# Designing an antibody against a DUF2442 domain-containing protein

A loop proline, surrounded by side chains from both chains of the starting antibody Fv, marks this site on a DUF2442 domain-containing protein from Cyanophyceae. All structures and binding outcomes here are computed, not measured.

Target: MDSYDVGSIMTNSIPIDPDIQQQIDNARHQEEVLEKREPRAKRAWFNPVDNTIEIELKTGVRASFPIHLLQGLQGATSEQLADVEISPSGYGLHWKSLDADLAVPALMSQIFGSRAWMAELERTGQLIKEEV

Starting antibody: VH: EVQLVESGGGLVQPGGSLRLSCAASGFTFSDYHMSWVRQAPGKGLEWVSVIFINDKPYYADSVKGRFTISRHNSKNTLYLQMNSLRAEDTAVYYCARIDYALDVWGQGTTVTVSS VL: DIVMTQSPSFLSASVGDRVTITCRASQGIKNALAWYQQKPGKAPKLLIYAANILQSGVPSRFSGSGSGTEFTLTISSLQPEDFATYYCQQDFSTYTFTFGQGTKLEIK

H: and L: mark the antibody's heavy and light chains; target residues have no prefix. Numbering runs sequentially along each chain.

1. In CDR-H3, H:Tyr100 lies against Arg37, Arg40 and Lys58, its backbone hydrogen-bonding to Arg40. What does H:p.Tyr100Asn do? Prediction: Binding weakens, and the starting design stays. The variant cannot be placed reliably; a short, neutral side chain may offer these long, basic residues too little.

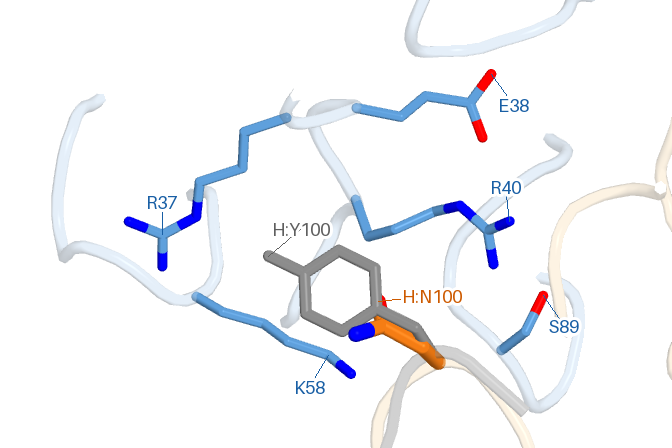
H:p.Tyr100Asn near Arg37, Arg40 and Lys58, with the old side chain gray, the new one orange and target residues blue. Throughout, dashed lines are the polar contacts of just the one model drawn; only those that persist from model to model count as bonds in the text.

2. L:Ala32 in CDR-L1 touches Tyr91. How does L:p.Ala32Val fare? Prediction: It strengthens binding greatly, giving the best design so far. Valine still meets Tyr91, probably covering the ring better with its branched, nonpolar side chain. Elsewhere, L:Tyr95 gains a hydrogen bond to Glu85, while some contacts loosen, including that of H:His33 with Pro88.

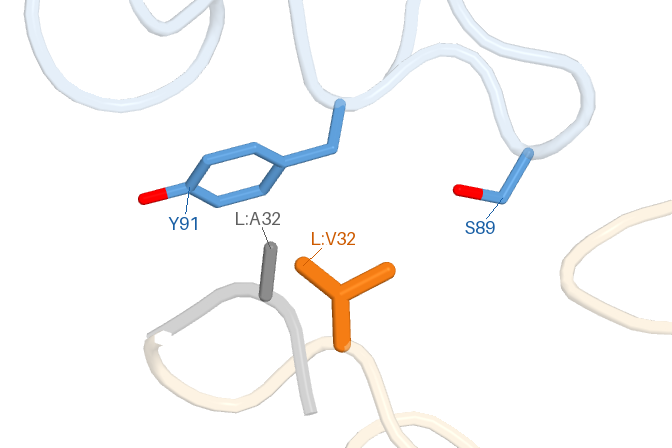
L:p.Ala32Val beside Ser89 and Tyr91.

3. L:Lys30 and L:Phe92 flank Tyr91, while L:Asp91 in CDR-L3 touches Pro88 and hydrogen-bonds to Ser89. What follows from L:p.Lys30Arg, L:p.Asp91Ser and L:p.Phe92His together? Prediction: Binding becomes much weaker, with no dependable bound arrangement. Losing the aspartate's hydrogen bonds is a plausible cause, but the substitutions are not separated.

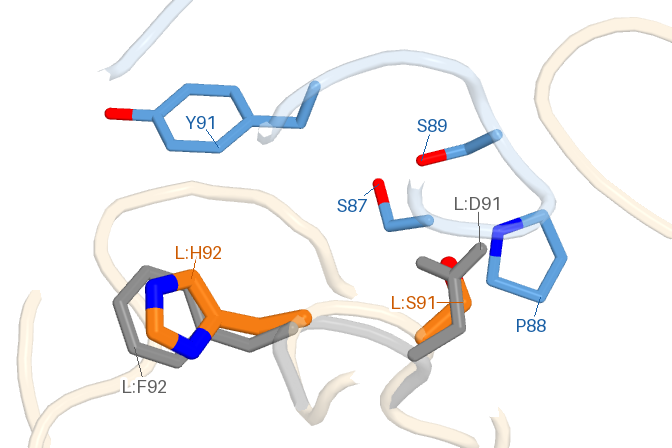
L:p.Asp91Ser and L:p.Phe92His overlaid on the earlier pose, near Ser89 and Tyr91.

4. What about L:p.Phe92Tyr alone, where the phenyl ring rests on Tyr91? Prediction: Binding is essentially unchanged, and the substitution is not kept. Tyrosine preserves the ring contact, so its hydroxyl seems to add little.

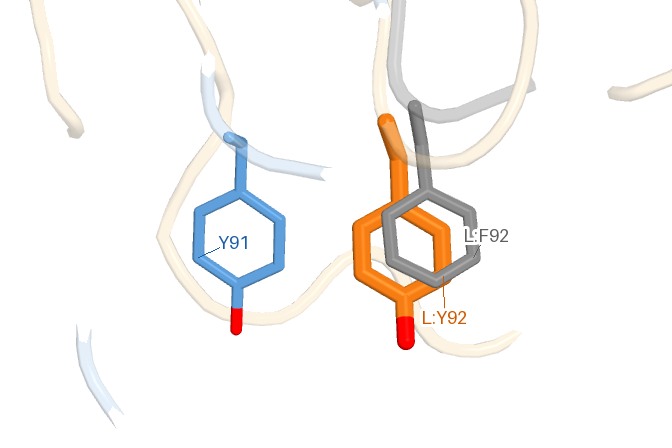
L:p.Phe92Tyr beside Tyr91.

5. H:Phe52 in CDR-H2 covers Ile86, Ser87 and Pro88. What is the effect of H:p.Phe52Met? Prediction: Binding holds about level, and phenylalanine stays. Methionine reaches Ile86 and Pro88, suggesting that a flexible hydrophobic chain can stand in for the ring.

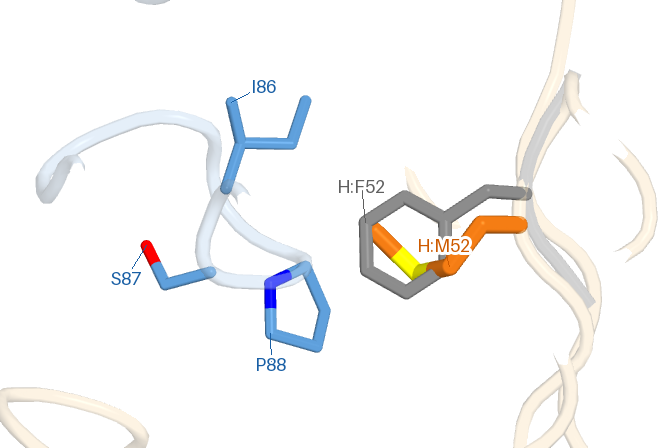
H:p.Phe52Met with Ile86, Ser87 and Pro88.

6. L:Asp91 hydrogen-bonds to both the backbone and side chain of Ser89. How does L:p.Asp91Trp compare? Prediction: This substitution weakens binding sharply. The variant's placement is uncertain, but a bulky indole probably crowds the loop and cannot accept hydrogen bonds as the carboxylate does.

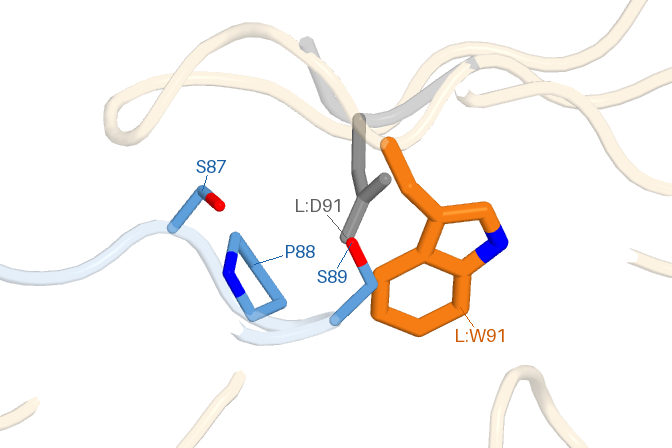
L:p.Asp91Trp overlaid on the earlier pose, near Pro88 and Ser89.

7. What happens when H:p.Phe52Trp enlarges the ring lying over Ile86, Ser87 and Pro88? Prediction: Much weaker binding results. Tryptophan touches Glu85, Ile86 and Ser87 but misses Pro88, and H:Asp99 loses its links to Arg37 and Lys58. The extra bulk may shift the heavy chain on the target.

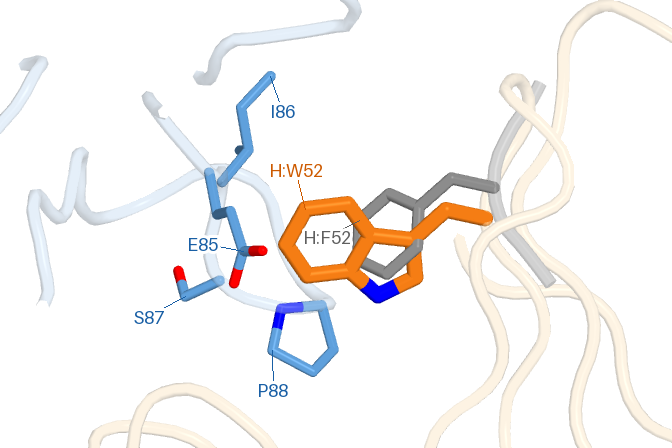
H:p.Phe52Trp along the stretch from Glu85 to Pro88.

8. H:Tyr100 now hydrogen-bonds to Arg37 and the Glu38 backbone; in CDR-L3, L:Tyr95 bonds to Glu85 and L:Phe97 touches Pro88. What do H:p.Tyr100Glu, L:p.Tyr95Asn and L:p.Phe97Trp do jointly? Prediction: Binding hardly changes, and none is kept. Glutamate forms salt bridges with Arg40 and Lys58, asparagine makes no lasting contact, and tryptophan stays on Pro88. New charge pairs may offset the lost tyrosine contacts.

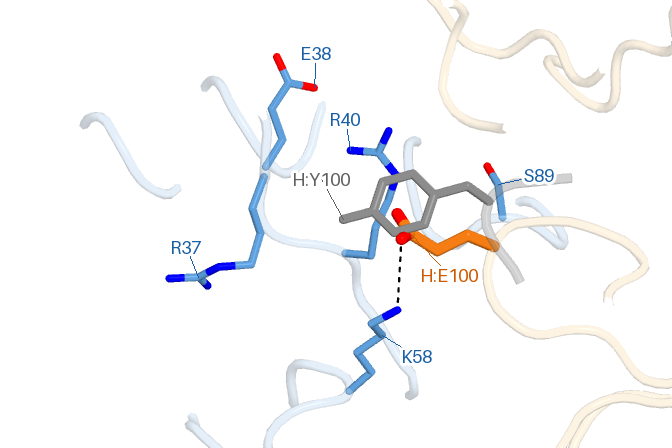
H:p.Tyr100Glu among Arg37, Glu38, Arg40 and Lys58.

9. L:Ser56 in CDR-L2 hydrogen-bonds to His29. Does L:p.Ser56Ala alter binding? Prediction: Binding stays much the same, and serine remains. Alanine has no stable contact, so this outlying hydrogen bond appears to contribute little.

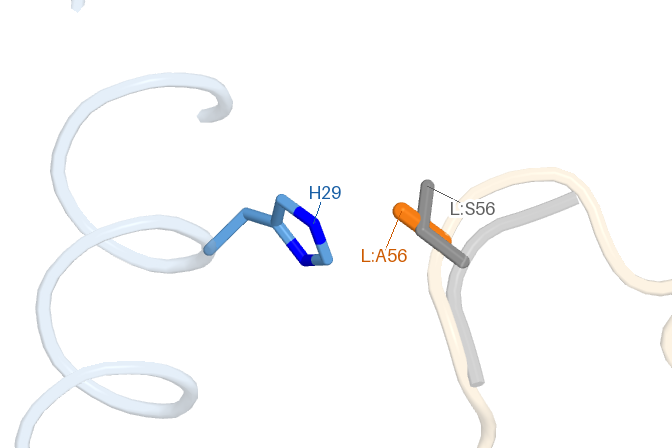
L:p.Ser56Ala near His29.

10. H:His33 in CDR-H1 only grazes Lys42, Ile86 and Pro88. What comes of H:p.His33Asp? Prediction: Binding weakens greatly, and no trustworthy arrangement emerges. One possible reason is the cost of stripping water from a negative charge beside the proline and its backbone carbonyl.

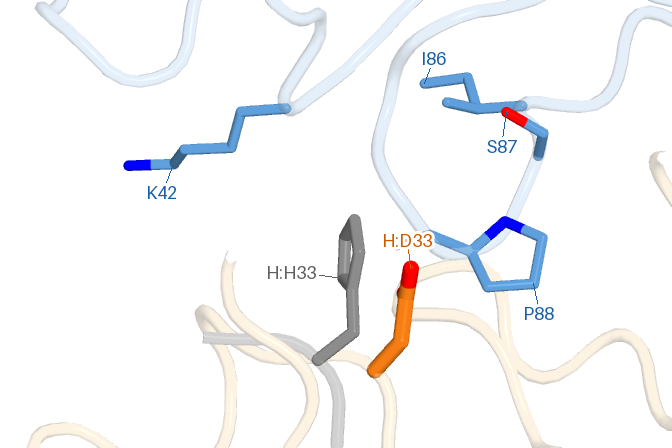
H:p.His33Asp near Lys42, Ile86 and Pro88.

11. L:Asp91 contacts Pro88 and bonds to Ser89. How does L:p.Asp91Glu, with the same charge, fare? Prediction: It weakens binding. Glutamate touches Ser89 but loses the hydrogen bonds and the Pro88 contact. Its extra methylene probably carries the carboxylate out of position.

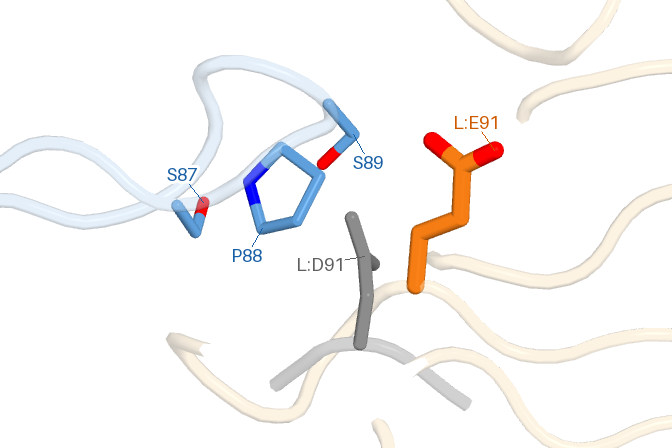
L:p.Asp91Glu with Ser87, Pro88 and Ser89.

12. H:Asp99 forms a salt bridge with Arg37, H:Tyr100 lies in the same basic patch, and L:Ser93 brushes Pro88. What follows from H:p.Asp99Lys, H:p.Tyr100Gly and L:p.Ser93His? Prediction: Together they weaken binding severely, leaving the bound geometry unclear. Charge repulsion and loss of the ring could both contribute, though neither is isolated.

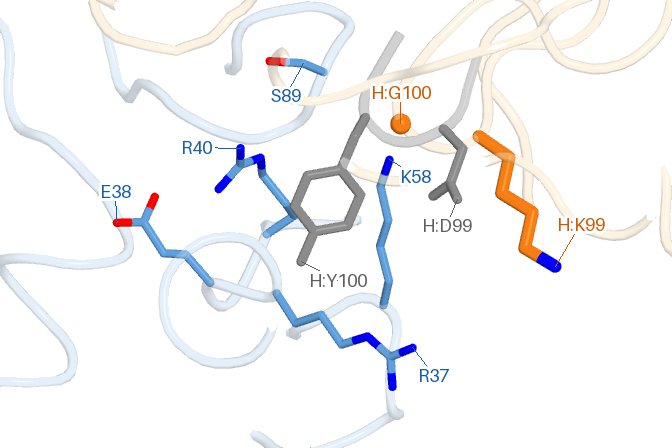
H:p.Asp99Lys and H:p.Tyr100Gly near Arg37, Arg40 and Lys58.

13. H:Phe52 and L:Phe97 both meet Pro88, and L:Tyr95 bonds to Glu85. What do H:p.Phe52Tyr, L:p.Tyr95Lys and L:p.Phe97Leu produce? Prediction: Binding is far weaker. Tyrosine and leucine still touch Pro88, and tyrosine adds a hydrogen bond to the Ile86 backbone. Lysine gives up Glu85 and sits near the likewise positive Lys96. These contacts do not single out a cause.

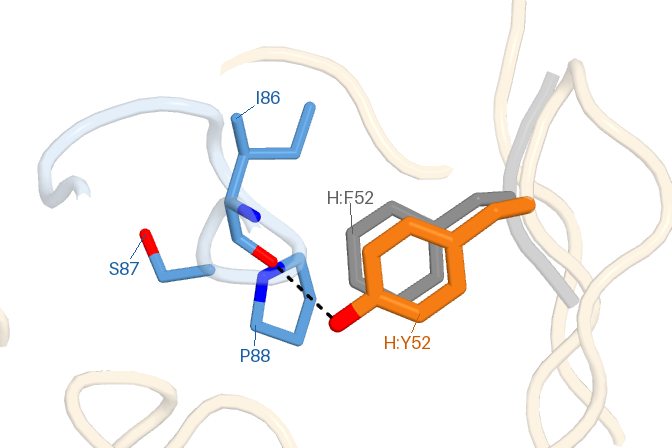
H:p.Phe52Tyr with Ile86, Ser87 and Pro88.

14. H:His33 skims Pro88, L:Phe92 rests on Tyr91, and L:Tyr95 bonds to Glu85. What do H:p.His33Asn, L:p.Phe92Tyr and L:p.Tyr95Arg produce? Prediction: They strengthen binding, and all three join the best design so far. Asparagine hydrogen-bonds to the Pro88 backbone, tyrosine stays on Tyr91, and arginine lies against Lys96 despite their like charges. H:Asp99 also gains a salt bridge with Lys58. Asparagine can donate a hydrogen bond where aspartate cannot, which may help, and L:p.Phe92Tyr alone changes little, but the credit belongs to the combination.

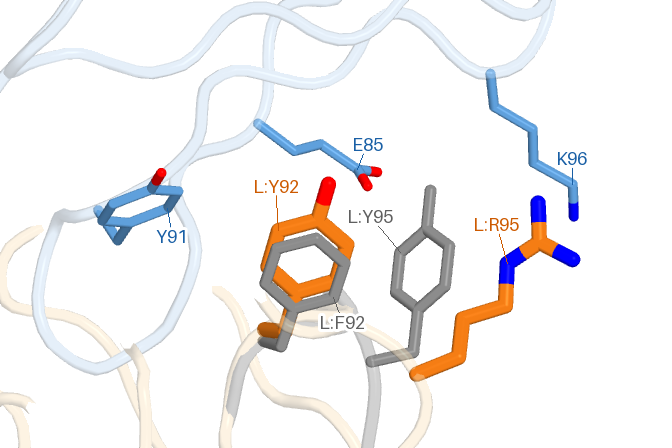
L:p.Tyr95Arg and L:p.Phe92Tyr with Glu85, Tyr91 and Lys96.

15. L:Lys30 in CDR-L1 leans on Tyr91. What does L:p.Lys30Tyr do? Prediction: Binding weakens, so lysine stays. The new ring still touches Tyr91, but close packing is lost between L:Asp91 and Ser89 and between H:Tyr100 and Glu38. Accommodating a rigid ring may nudge the wider interface.

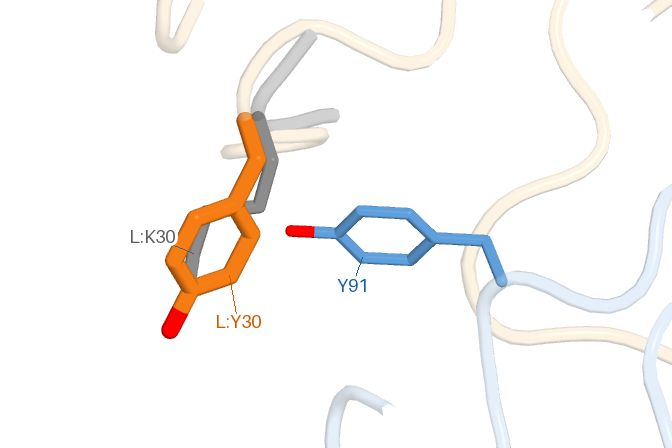
L:p.Lys30Tyr beside Tyr91.

16. H:Phe52 covers Ile86 through Pro88, H:Tyr58 hydrogen-bonds to Glu85, and L:Thr94 touches Ser87 and His94. How do H:p.Phe52His, H:p.Tyr58His and L:p.Thr94Asn fare? Prediction: They weaken binding greatly and are dropped. The variant has no reliable placement. More polar side chains may cover this loop poorly, though their separate effects are unknown.

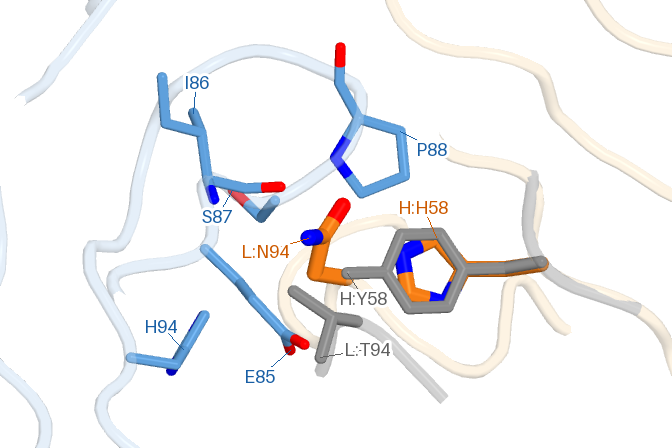
L:p.Thr94Asn and H:p.Tyr58His overlaid on the earlier pose, near Glu85, Ser87 and His94.

The best design overall is variant 14: VH: EVQLVESGGGLVQPGGSLRLSCAASGFTFSDYNMSWVRQAPGKGLEWVSVIFINDKPYYADSVKGRFTISRHNSKNTLYLQMNSLRAEDTAVYYCARIDYALDVWGQGTTVTVSS VL: DIVMTQSPSFLSASVGDRVTITCRASQGIKNVLAWYQQKPGKAPKLLIYAANILQSGVPSRFSGSGSGTEFTLTISSLQPEDFATYYCQQDYSTRTFTFGQGTKLEIK

It carries H:p.His33Asn, L:p.Ala32Val, L:p.Phe92Tyr and L:p.Tyr95Arg. This set is predicted to strengthen binding greatly over the start, with moderate confidence in the modelled interface.

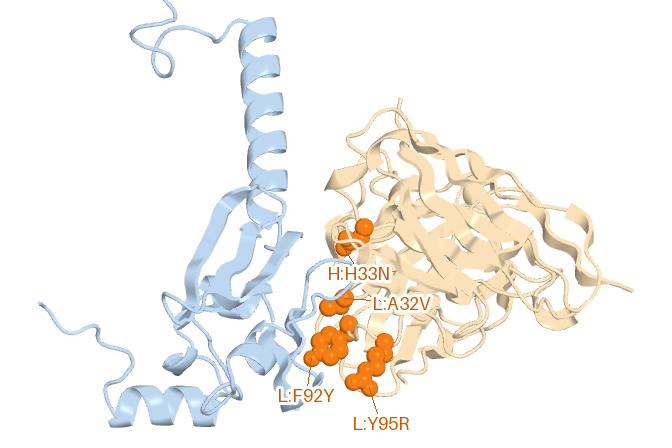
The final complex, with the target pale blue, the antibody pale orange and side chains that differ from the start as orange spheres.

The predictions favor a close fit around Pro88 and Ser89. That means aspartate at L:91 for its hydrogen bonds, and phenylalanine or methionine at H:52, alongside H:Ile98 and L:Phe97. Neutral asparagine at H:33 reaches the loop's backbone, though its support comes only from a combination.

Around Tyr91, they favor valine at L:32, the clearest single gain, with lysine at L:30 and phenylalanine or tyrosine at L:92. The basic patch of Arg37, Arg40 and Lys58 appears to suit aspartate at H:99 and tyrosine, or possibly glutamate, at H:100, while H:Lys56 and H:Tyr58 hold Glu85.

The predictions argue against a longer or bulkier side chain at L:91, tryptophan at H:52, aspartate at H:33, tyrosine at L:30 and a small neutral residue at H:100.